The target is a LuxR family transcriptional regulator from Listeria, or possibly one domain of it: MNIDNICASKLKAIIISEIKNNHYETLRYVLFSEKDMTPFAVHLFWEDGNFIVNSRDERSYVVGKSFEFNSFEEAKEKFFRTLFLSVKRNRSDVEEGYQADYPSPLWQK

The starting design is a 68-residue minibinder: QTVNWTQDELENYIEETEMYTLDGEISKGEIREALATLEAALRQFRDNRGFVPHITQFMKLLRRKRAQ

The two are predicted to dock like this:
């Protein structure tokens, strides 16, 4: 699938709508801007015929694998599962007195 | 004590196990099994710079939960 600016804008709008529905607006996520160096951000972008989903650490290095998908729906599912797990992990850390990845109303005490 | 998984299979294992761990559904016995599996994974993937910290961060979570 070729990605142009119009197609990317439509796919962004779909993801942003689901971000709002899940109340994830304050999470660090980056859409179609793979060179963004925001620490801890979850990325979804297009590269060389695939949708890519990966996560960044505190130094903005990719953590684990860059997952490749032919399907936007599969990439979107992985993207949101990654965000969901990030919320669960940060909530558990704060509840137990450990420091979260970054400040967010989703896991403030 | 040897794991011969693809990186995809191990990422899926970590994701599923982390979910159970964070939901409070993992037993101490299951934590021991997970830690043994991840020790073997560290040996298999020792040269994968991005994956080793992911494995060790998850092992840190498991050890924390075991101590509870």
């Amino acid at each position: 699938m070729n990605i142009d600016n119009i197609c990317a804008s439509k796919l962004k709008a779909i993801i942003i709508s689901e971000i709002k529905n899940n109340h994830y607006e304050t999470l660090r996520y980056v859409l179609f801007s793979e060179k963004d160096m925001t620490p801890f951000a979850v990325h979804l972008f297009w590269e060389d015929g695939n949708f890519i989903v990966n996560s960044r650490d505190e130094r903005s290095y990719v953590v684990g694998k860059s997952f490749e998908f032919n399907s936007f729906e599969e990439a979107k599912e992985k993207f949101f599962r990654t965000l969901f797990l990030s919320v669960k992990r940060n909530r558990s850390d704060v509840e137990e007195g450990y420091q979260a990845d970054y400040p967010s109303p989703l896991w403030q005490k | 004590q040897t794991v011969n998984w693809t990186q995809d299979e191990l990422e899926n294992y970590i994701e599923e196990t982390e979910m159970y761990t964070l939901d409070g559904e993992i037993s101490k016995g299951e934590i021991r099994e997970a830690l043994a599996t991840l020790e073997a994974a560290l040996r298999q993937f020792r040269d994968n710079r991005g994956f080793v910290p992911h494995i060790t961060q998850f092992m840190k979570l498991l050890r924390r939960k075991r101590a509870q």

The site on the target combines a helix with a neighbouring loop and strand. The helix carries basic K78, R81, K88 and R89 around hydrophobic F84 and L85, then continues through S92 to acidic D93 and E96, with Y98 just beyond. The loop runs from Y61 to K65, and F67 lies on the strand. The binder meets this surface with its helices 1 and 3. All structures and binding outcomes here are computed, not measured. Each design is made from the best so far, called the incumbent, and compared with it.

## Design 1: E15Q

Q: What happens when E15Q removes a negative charge from binder helix 1?

A: The design is predicted to bind worse, so the start remains the incumbent. Binder E15 forms salt bridges with target K78 and R81 and lies against R81 and L85. Glutamine still touches L85 and hydrogen-bonds to K78, but loses R81. Since the side chains are similar in size, charge is probably what this basic patch favors.

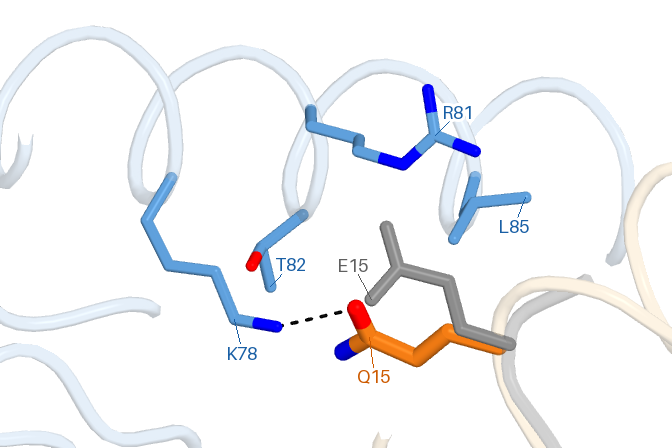
E15Q is shown with target K78, R81, T82 and L85, with the old side chain gray, the new one orange and target residues blue. The close-ups each come from a single predicted structure, whose polar contacts are dashed; the text counts only contacts that most of the models share.

## Design 2: Q7H

Q: How does Q7H, near the start of binder helix 1, compare?

A: It outperforms the start in silico and becomes the incumbent. Glutamine only grazes target G64 and K65, and histidine only grazes K65, so the contacts do not explain the gain.

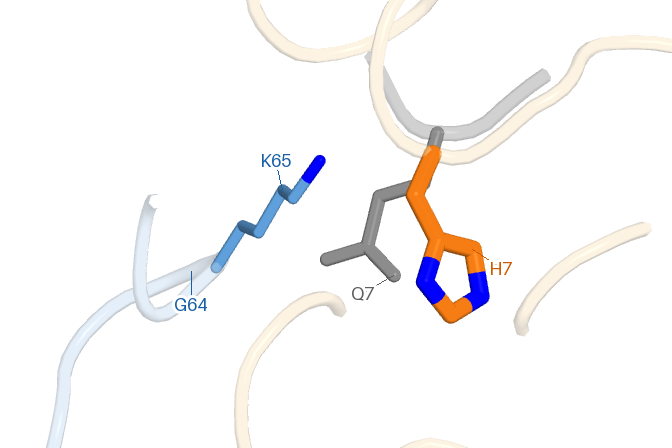
Q7H is shown beside target G64 and K65.

## Design 3: E18P

Q: What does E18P do within binder helix 1?

A: It is expected to reduce affinity sharply and is dropped. Binder E18 pairs with target R89, whereas the variant has no reliable modelled pose. Proline removes the charge and lacks the backbone NH that a helix uses for hydrogen bonding, and either could contribute.

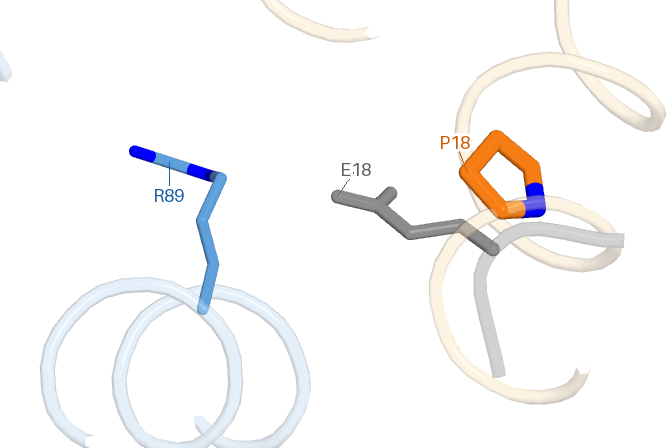
E18P is shown with target R89.

## Design 4: D23N

Q: Farther along binder helix 1, what comes of turning an acid into an amide with D23N?

A: Predicted binding is essentially unchanged, and the incumbent keeps D23. The salt bridge to target K88 becomes a hydrogen bond, which suggests that a neutral polar partner is enough here.

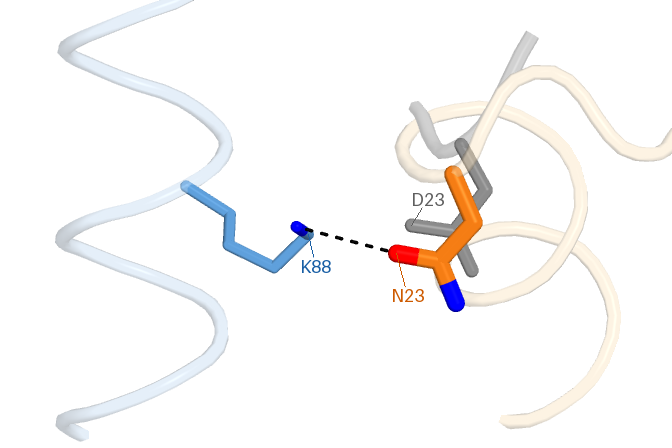
D23N is shown with target K88.

## Design 5: L22V/F51V

Q: Suppose L22V/F51V shortens side chains on binder helices 1 and 3 together. What follows?

A: The pair is predicted to impair binding severely, and neither edit is kept. Binder V22 retains the leucine's contacts with target K88 and R89 and adds S92. V51 gives up the phenylalanine's packing against target G64 and K65, while binder H7 settles against that lysine. Valine's branching near the backbone suits helices poorly, but this design cannot tell us which edit is responsible.

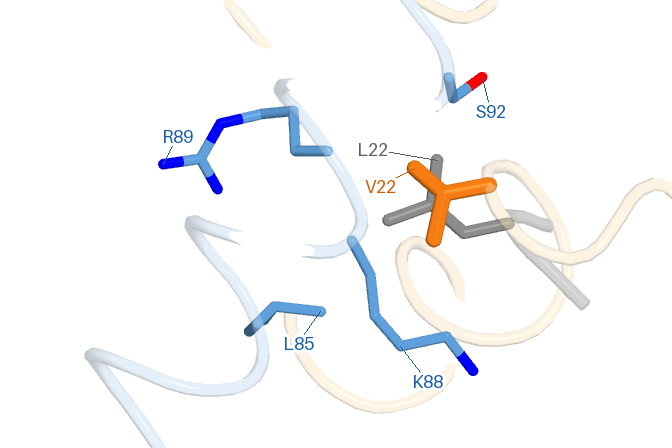
L22V is shown with target L85, K88, R89 and S92.

## Design 6: L22Y

Q: What if binder position 22 grows instead, through L22Y alone?

A: This design underperforms by a wide margin in silico, so L22 stays. Tyrosine keeps the leucine's contacts with target K88 and R89 and also reaches L85, but binder E18 loses its salt bridge to R89. The ring may disturb that pairing, making the extra packing a poor trade.

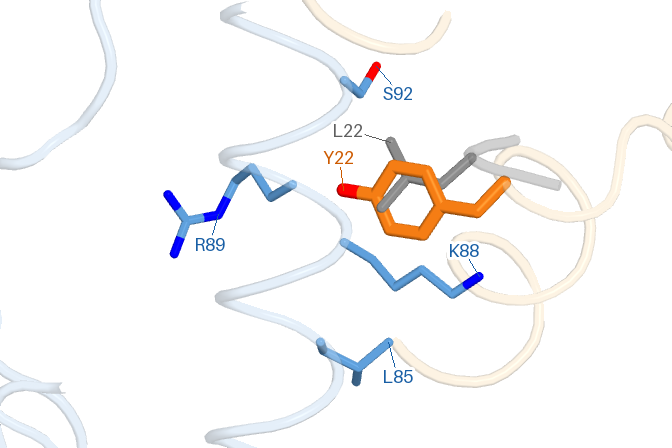
L22Y is shown with target L85, K88, R89 and S92.

## Design 7: K65H

Q: The binder has its own K65, on helix 3. How does K65H fare?

A: It is predicted to bind far worse and is set aside. The lysine hydrogen-bonds to target S92 and forms a salt bridge with E96. Histidine hardly reaches either, and binder R64 also loses its bridge to E96. A shorter, mostly neutral side chain seems a poor match for this acidic end of the target helix.

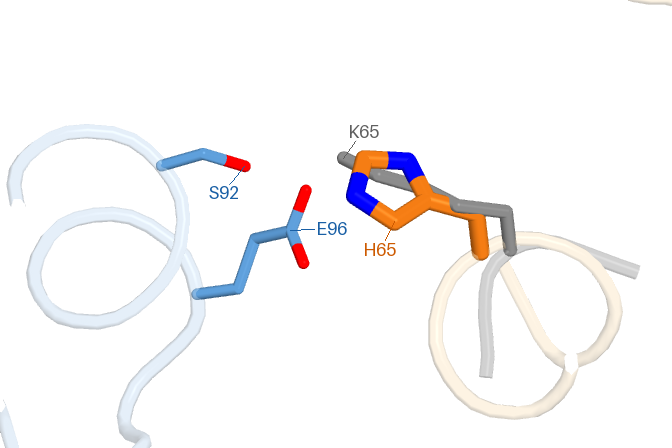
Binder K65H is shown with target S92 and E96.

## Design 8: D23S/K65I

Q: What should we expect from D23S/K65I, with serine on binder helix 1 and isoleucine on helix 3?

A: Together they are expected to reduce affinity greatly, and the incumbent stands. No trustworthy pose emerges, so the new contacts are unknown. Serine cannot reproduce the salt bridge to target K88, nor isoleucine the polar bonds to target S92 and E96. The earlier single edits make position 65 the likelier cause, without proving it.

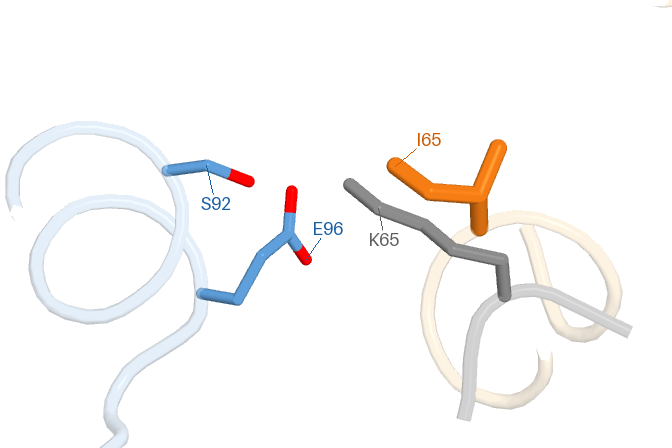
Binder K65I is shown with target S92 and E96.

## Design 9: E11L

Q: How does binder helix 1 respond to the hydrophobic edit E11L?

A: The edit is predicted to impair binding, so E11 remains. Leucine preserves the packing against target K65 and F67, but cannot make the glutamate's hydrogen bond to the backbone of that lysine. Binder H54 also loses touch with target G64. Together these changes suggest a looser fit along the loop.

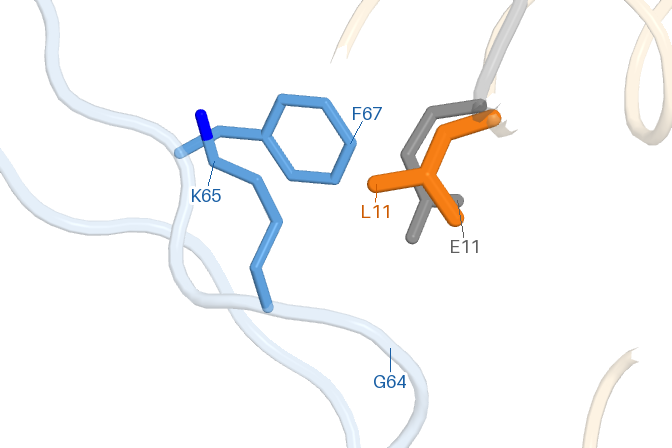
E11L is shown with target G64, K65 and F67.

## Design 10: F51A

Q: What happens when F51A replaces an aromatic side chain on binder helix 3 with a methyl group?

A: The design is predicted to bind far better, and the incumbent now carries Q7H/F51A. Phenylalanine lies against target G64 and K65, whereas alanine just brushes G64. Elsewhere, binder H7 gains packing with target K65, E11 with G64, and E18 with L85. Binder E15 leaves L85, and E11 loses its hydrogen bond to the target backbone, so that bond appears dispensable here.

Removing the ring may let the binder seat more comfortably against the loop. Valine also shrinks this position, but its effect in design 5 is entangled with that of L22V.

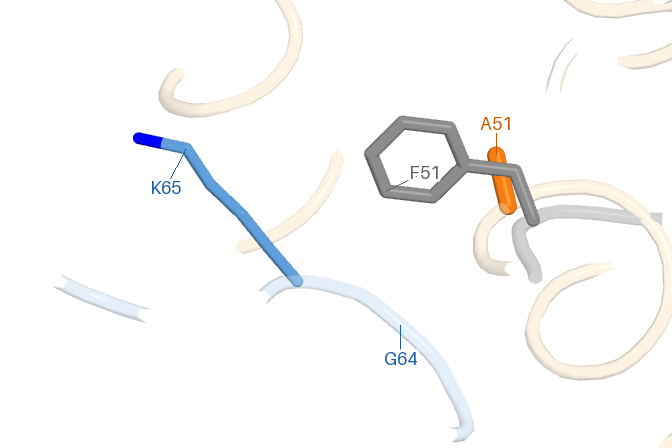
F51A is shown with target G64 and K65.

## Design 11: E15R/R64E

Q: E15R/R64E exchanges charges between binder helices 1 and 3. What is the result?

A: In silico, the design falls far below the incumbent and is discarded. Binder E15 pairs with target K78 and R81, while binder R64 pairs with target D93 and E96 and rests against Y98. The variant cannot be placed with confidence. Although net charge is preserved, each edit would face like charges in the old pose, making repulsion a plausible cause.

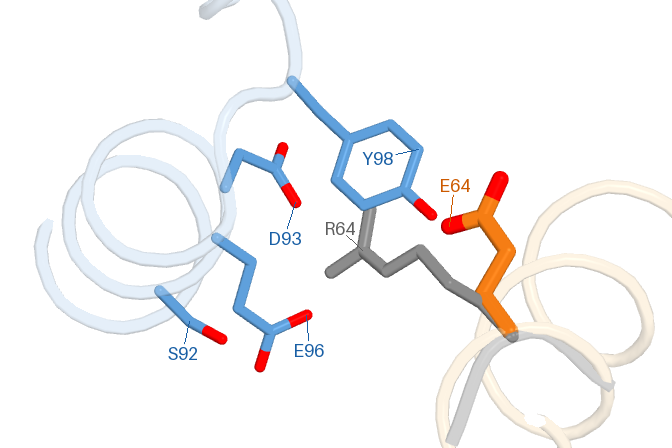
R64E is shown with target S92, D93, E96 and Y98, with the variant laid onto the earlier design's pose.

## Design 12: D23S/Q57W

Q: How does D23S/Q57W do, combining serine on binder helix 1 with tryptophan on helix 3?

A: It underperforms in silico, and neither edit goes forward. Binder Q57 only skims target V63, while tryptophan lies against R89. Serine gives up the salt bridge to target K88, and binder M19 loses its contact with that lysine too. A weaker hold on K88 may matter, but so may the tryptophan's bulk.

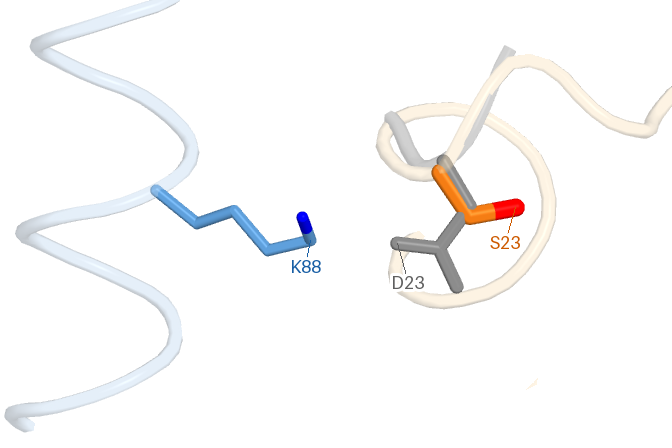
D23S is shown with target K88.

## Design 13: D8P/L22P

Q: What about D8P/L22P, with an edit toward each end of binder helix 1?

A: Much worse binding is predicted, leaving the incumbent in place. Binder D8 forms a salt bridge with target K65, and L22 rests against target K88 and R89. The variant yields no dependable pose. Besides replacing those side chains, the prolines probably distort the helix that presents much of the interface.

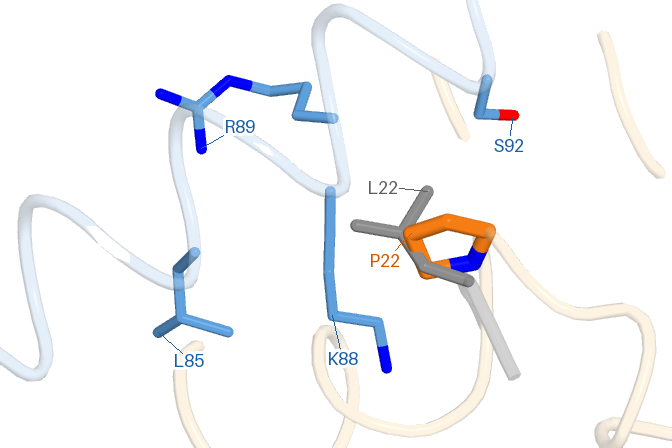
L22P is shown with target L85, K88, R89 and S92.

## Design 14: Q68R

Q: What does Q68R do by adding a positive charge to the binder's tail?

A: It ranks about level in silico, so Q68 stays. The glutamine's hydrogen bond to target E96 gives way to packing, with no new salt bridge. Binder K65 gains packing against E96, while R64 loses its bridge to it, and binder E15 replaces E18 against target L85. The contacts seem to be redistributed without net benefit.

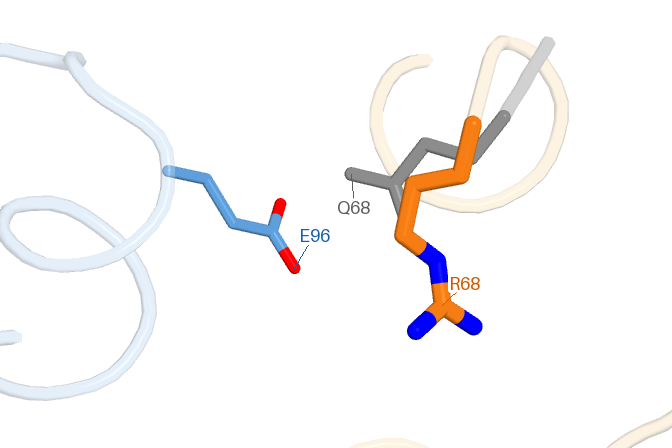
Q68R is shown with target E96.

## Design 15: H7Q

Q: With A51 in place, what happens when H7Q restores the original residue on binder helix 1?

A: Expected affinity hardly moves, and the incumbent retains H7. Either side chain now lies against target K65, and binder E15 again takes over from E18 at target L85. The earlier advantage of histidine may depend on its surroundings.

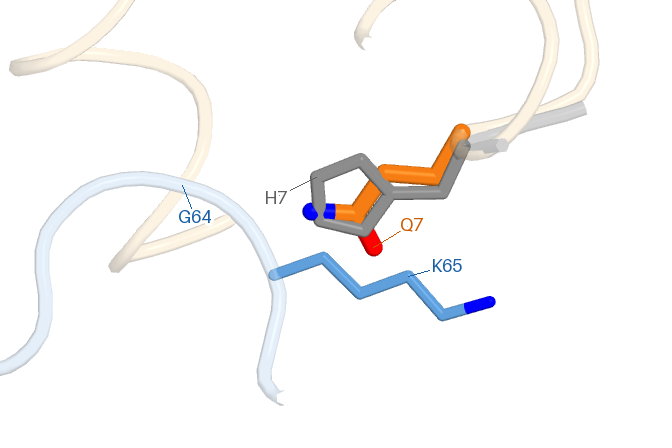
H7Q is shown with target G64 and K65.

## Design 16: Q68S

Q: How does a small polar residue fare at the binder's tail, as in Q68S?

A: The design is predicted to bind about as well as the incumbent and is not adopted. Serine loses the hydrogen bond to target E96 and scarcely touches it. The other contacts shift as they do with Q68R, including loss of the bridge from binder R64 to E96. Neither that bridge nor the tail's hydrogen bond appears essential.

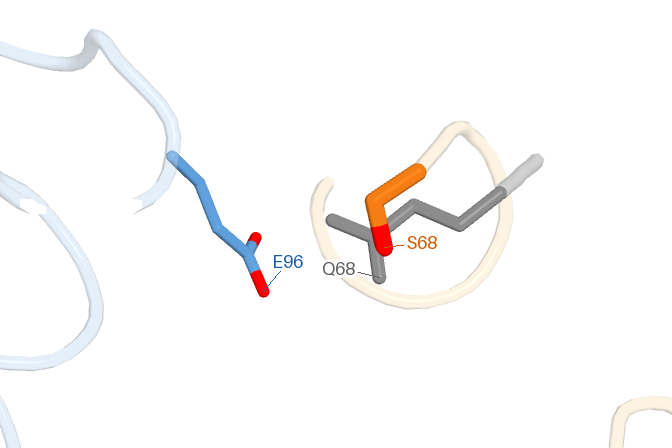
Q68S is shown with target E96.

## Design 17: Y20R/P53I

Q: What follows from Y20R/P53I, placing arginine on binder helix 1 and isoleucine on helix 3?

A: The pair is expected to enhance affinity, and both edits join the incumbent. Binder position 20 has no lasting target contact before or after. P53 only grazes target V63, whereas isoleucine nestles against Y61 and V63. Binder R49 also gains contact with Y61, and Q57 with V63, while E15 replaces E18 at target L85. Hydrophobic packing and a more regular helix make P53I the likelier contributor, though neither edit is tested alone.

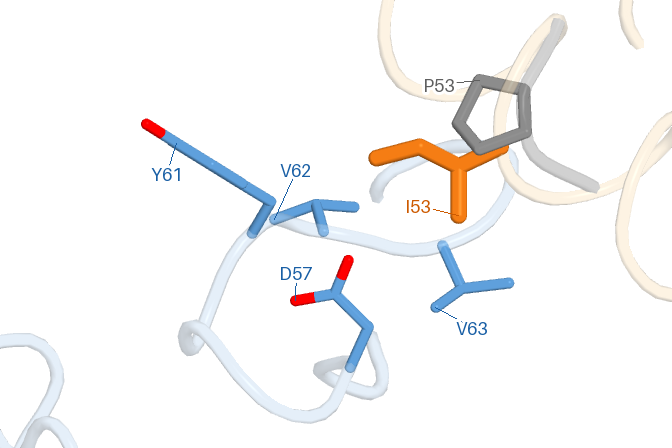
P53I is shown with target D57, Y61, V62 and V63.

## The overall best

The best design carries Q7H/Y20R/F51A/P53I. It is predicted to bind far better than the start, and its interface is modelled with confidence.

Its sequence is: QTVNWTHDELENYIEETEMRTLDGEISKGEIREALATLEAALRQFRDNRGAVIHITQFMKLLRRKRAQ

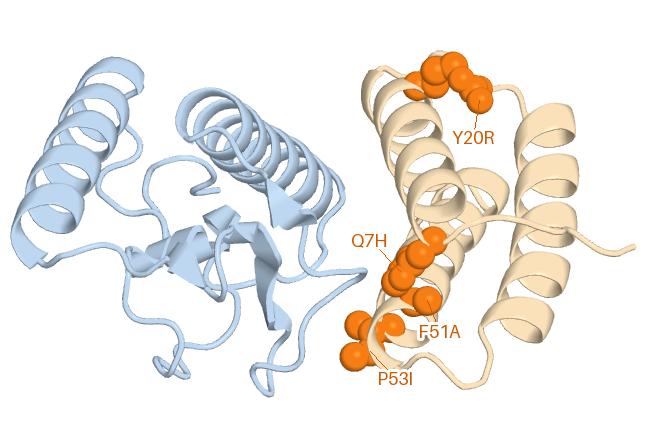
The whole final complex shows the target in pale blue and the binder in pale orange, with side chains that differ from the start as orange spheres.

## What this target wants

Along binder helix 1, the predictions favor acids facing the target's basic residues: E15 for K78 and R81, with less direct evidence for E18 at R89 and D8 at K65. Binder M19 and L22 provide nonpolar packing across target F84, L85, K88 and R89. Glutamate is preferred to leucine at binder position 11, while position 23 accepts aspartate or asparagine.

On binder helix 3, they favor long basic side chains at the target's acidic patch, most clearly K65 for S92 and E96, and probably R64 for D93. Beside the target loop, where binder G50 hydrogen-bonds to G64 backbone to backbone and H54 lies against V63 and G64, they favor a small alanine at binder position 51 and probably a hydrophobic residue at 53. Binder position 68 is tolerant, and position 7 takes histidine or glutamine once A51 is present.

The predictions argue against prolines in binder helix 1, tyrosine at 22, valines at 22 and 51 together, replacing the lysine at 65, and neutralizing E15 or swapping its charge with R64.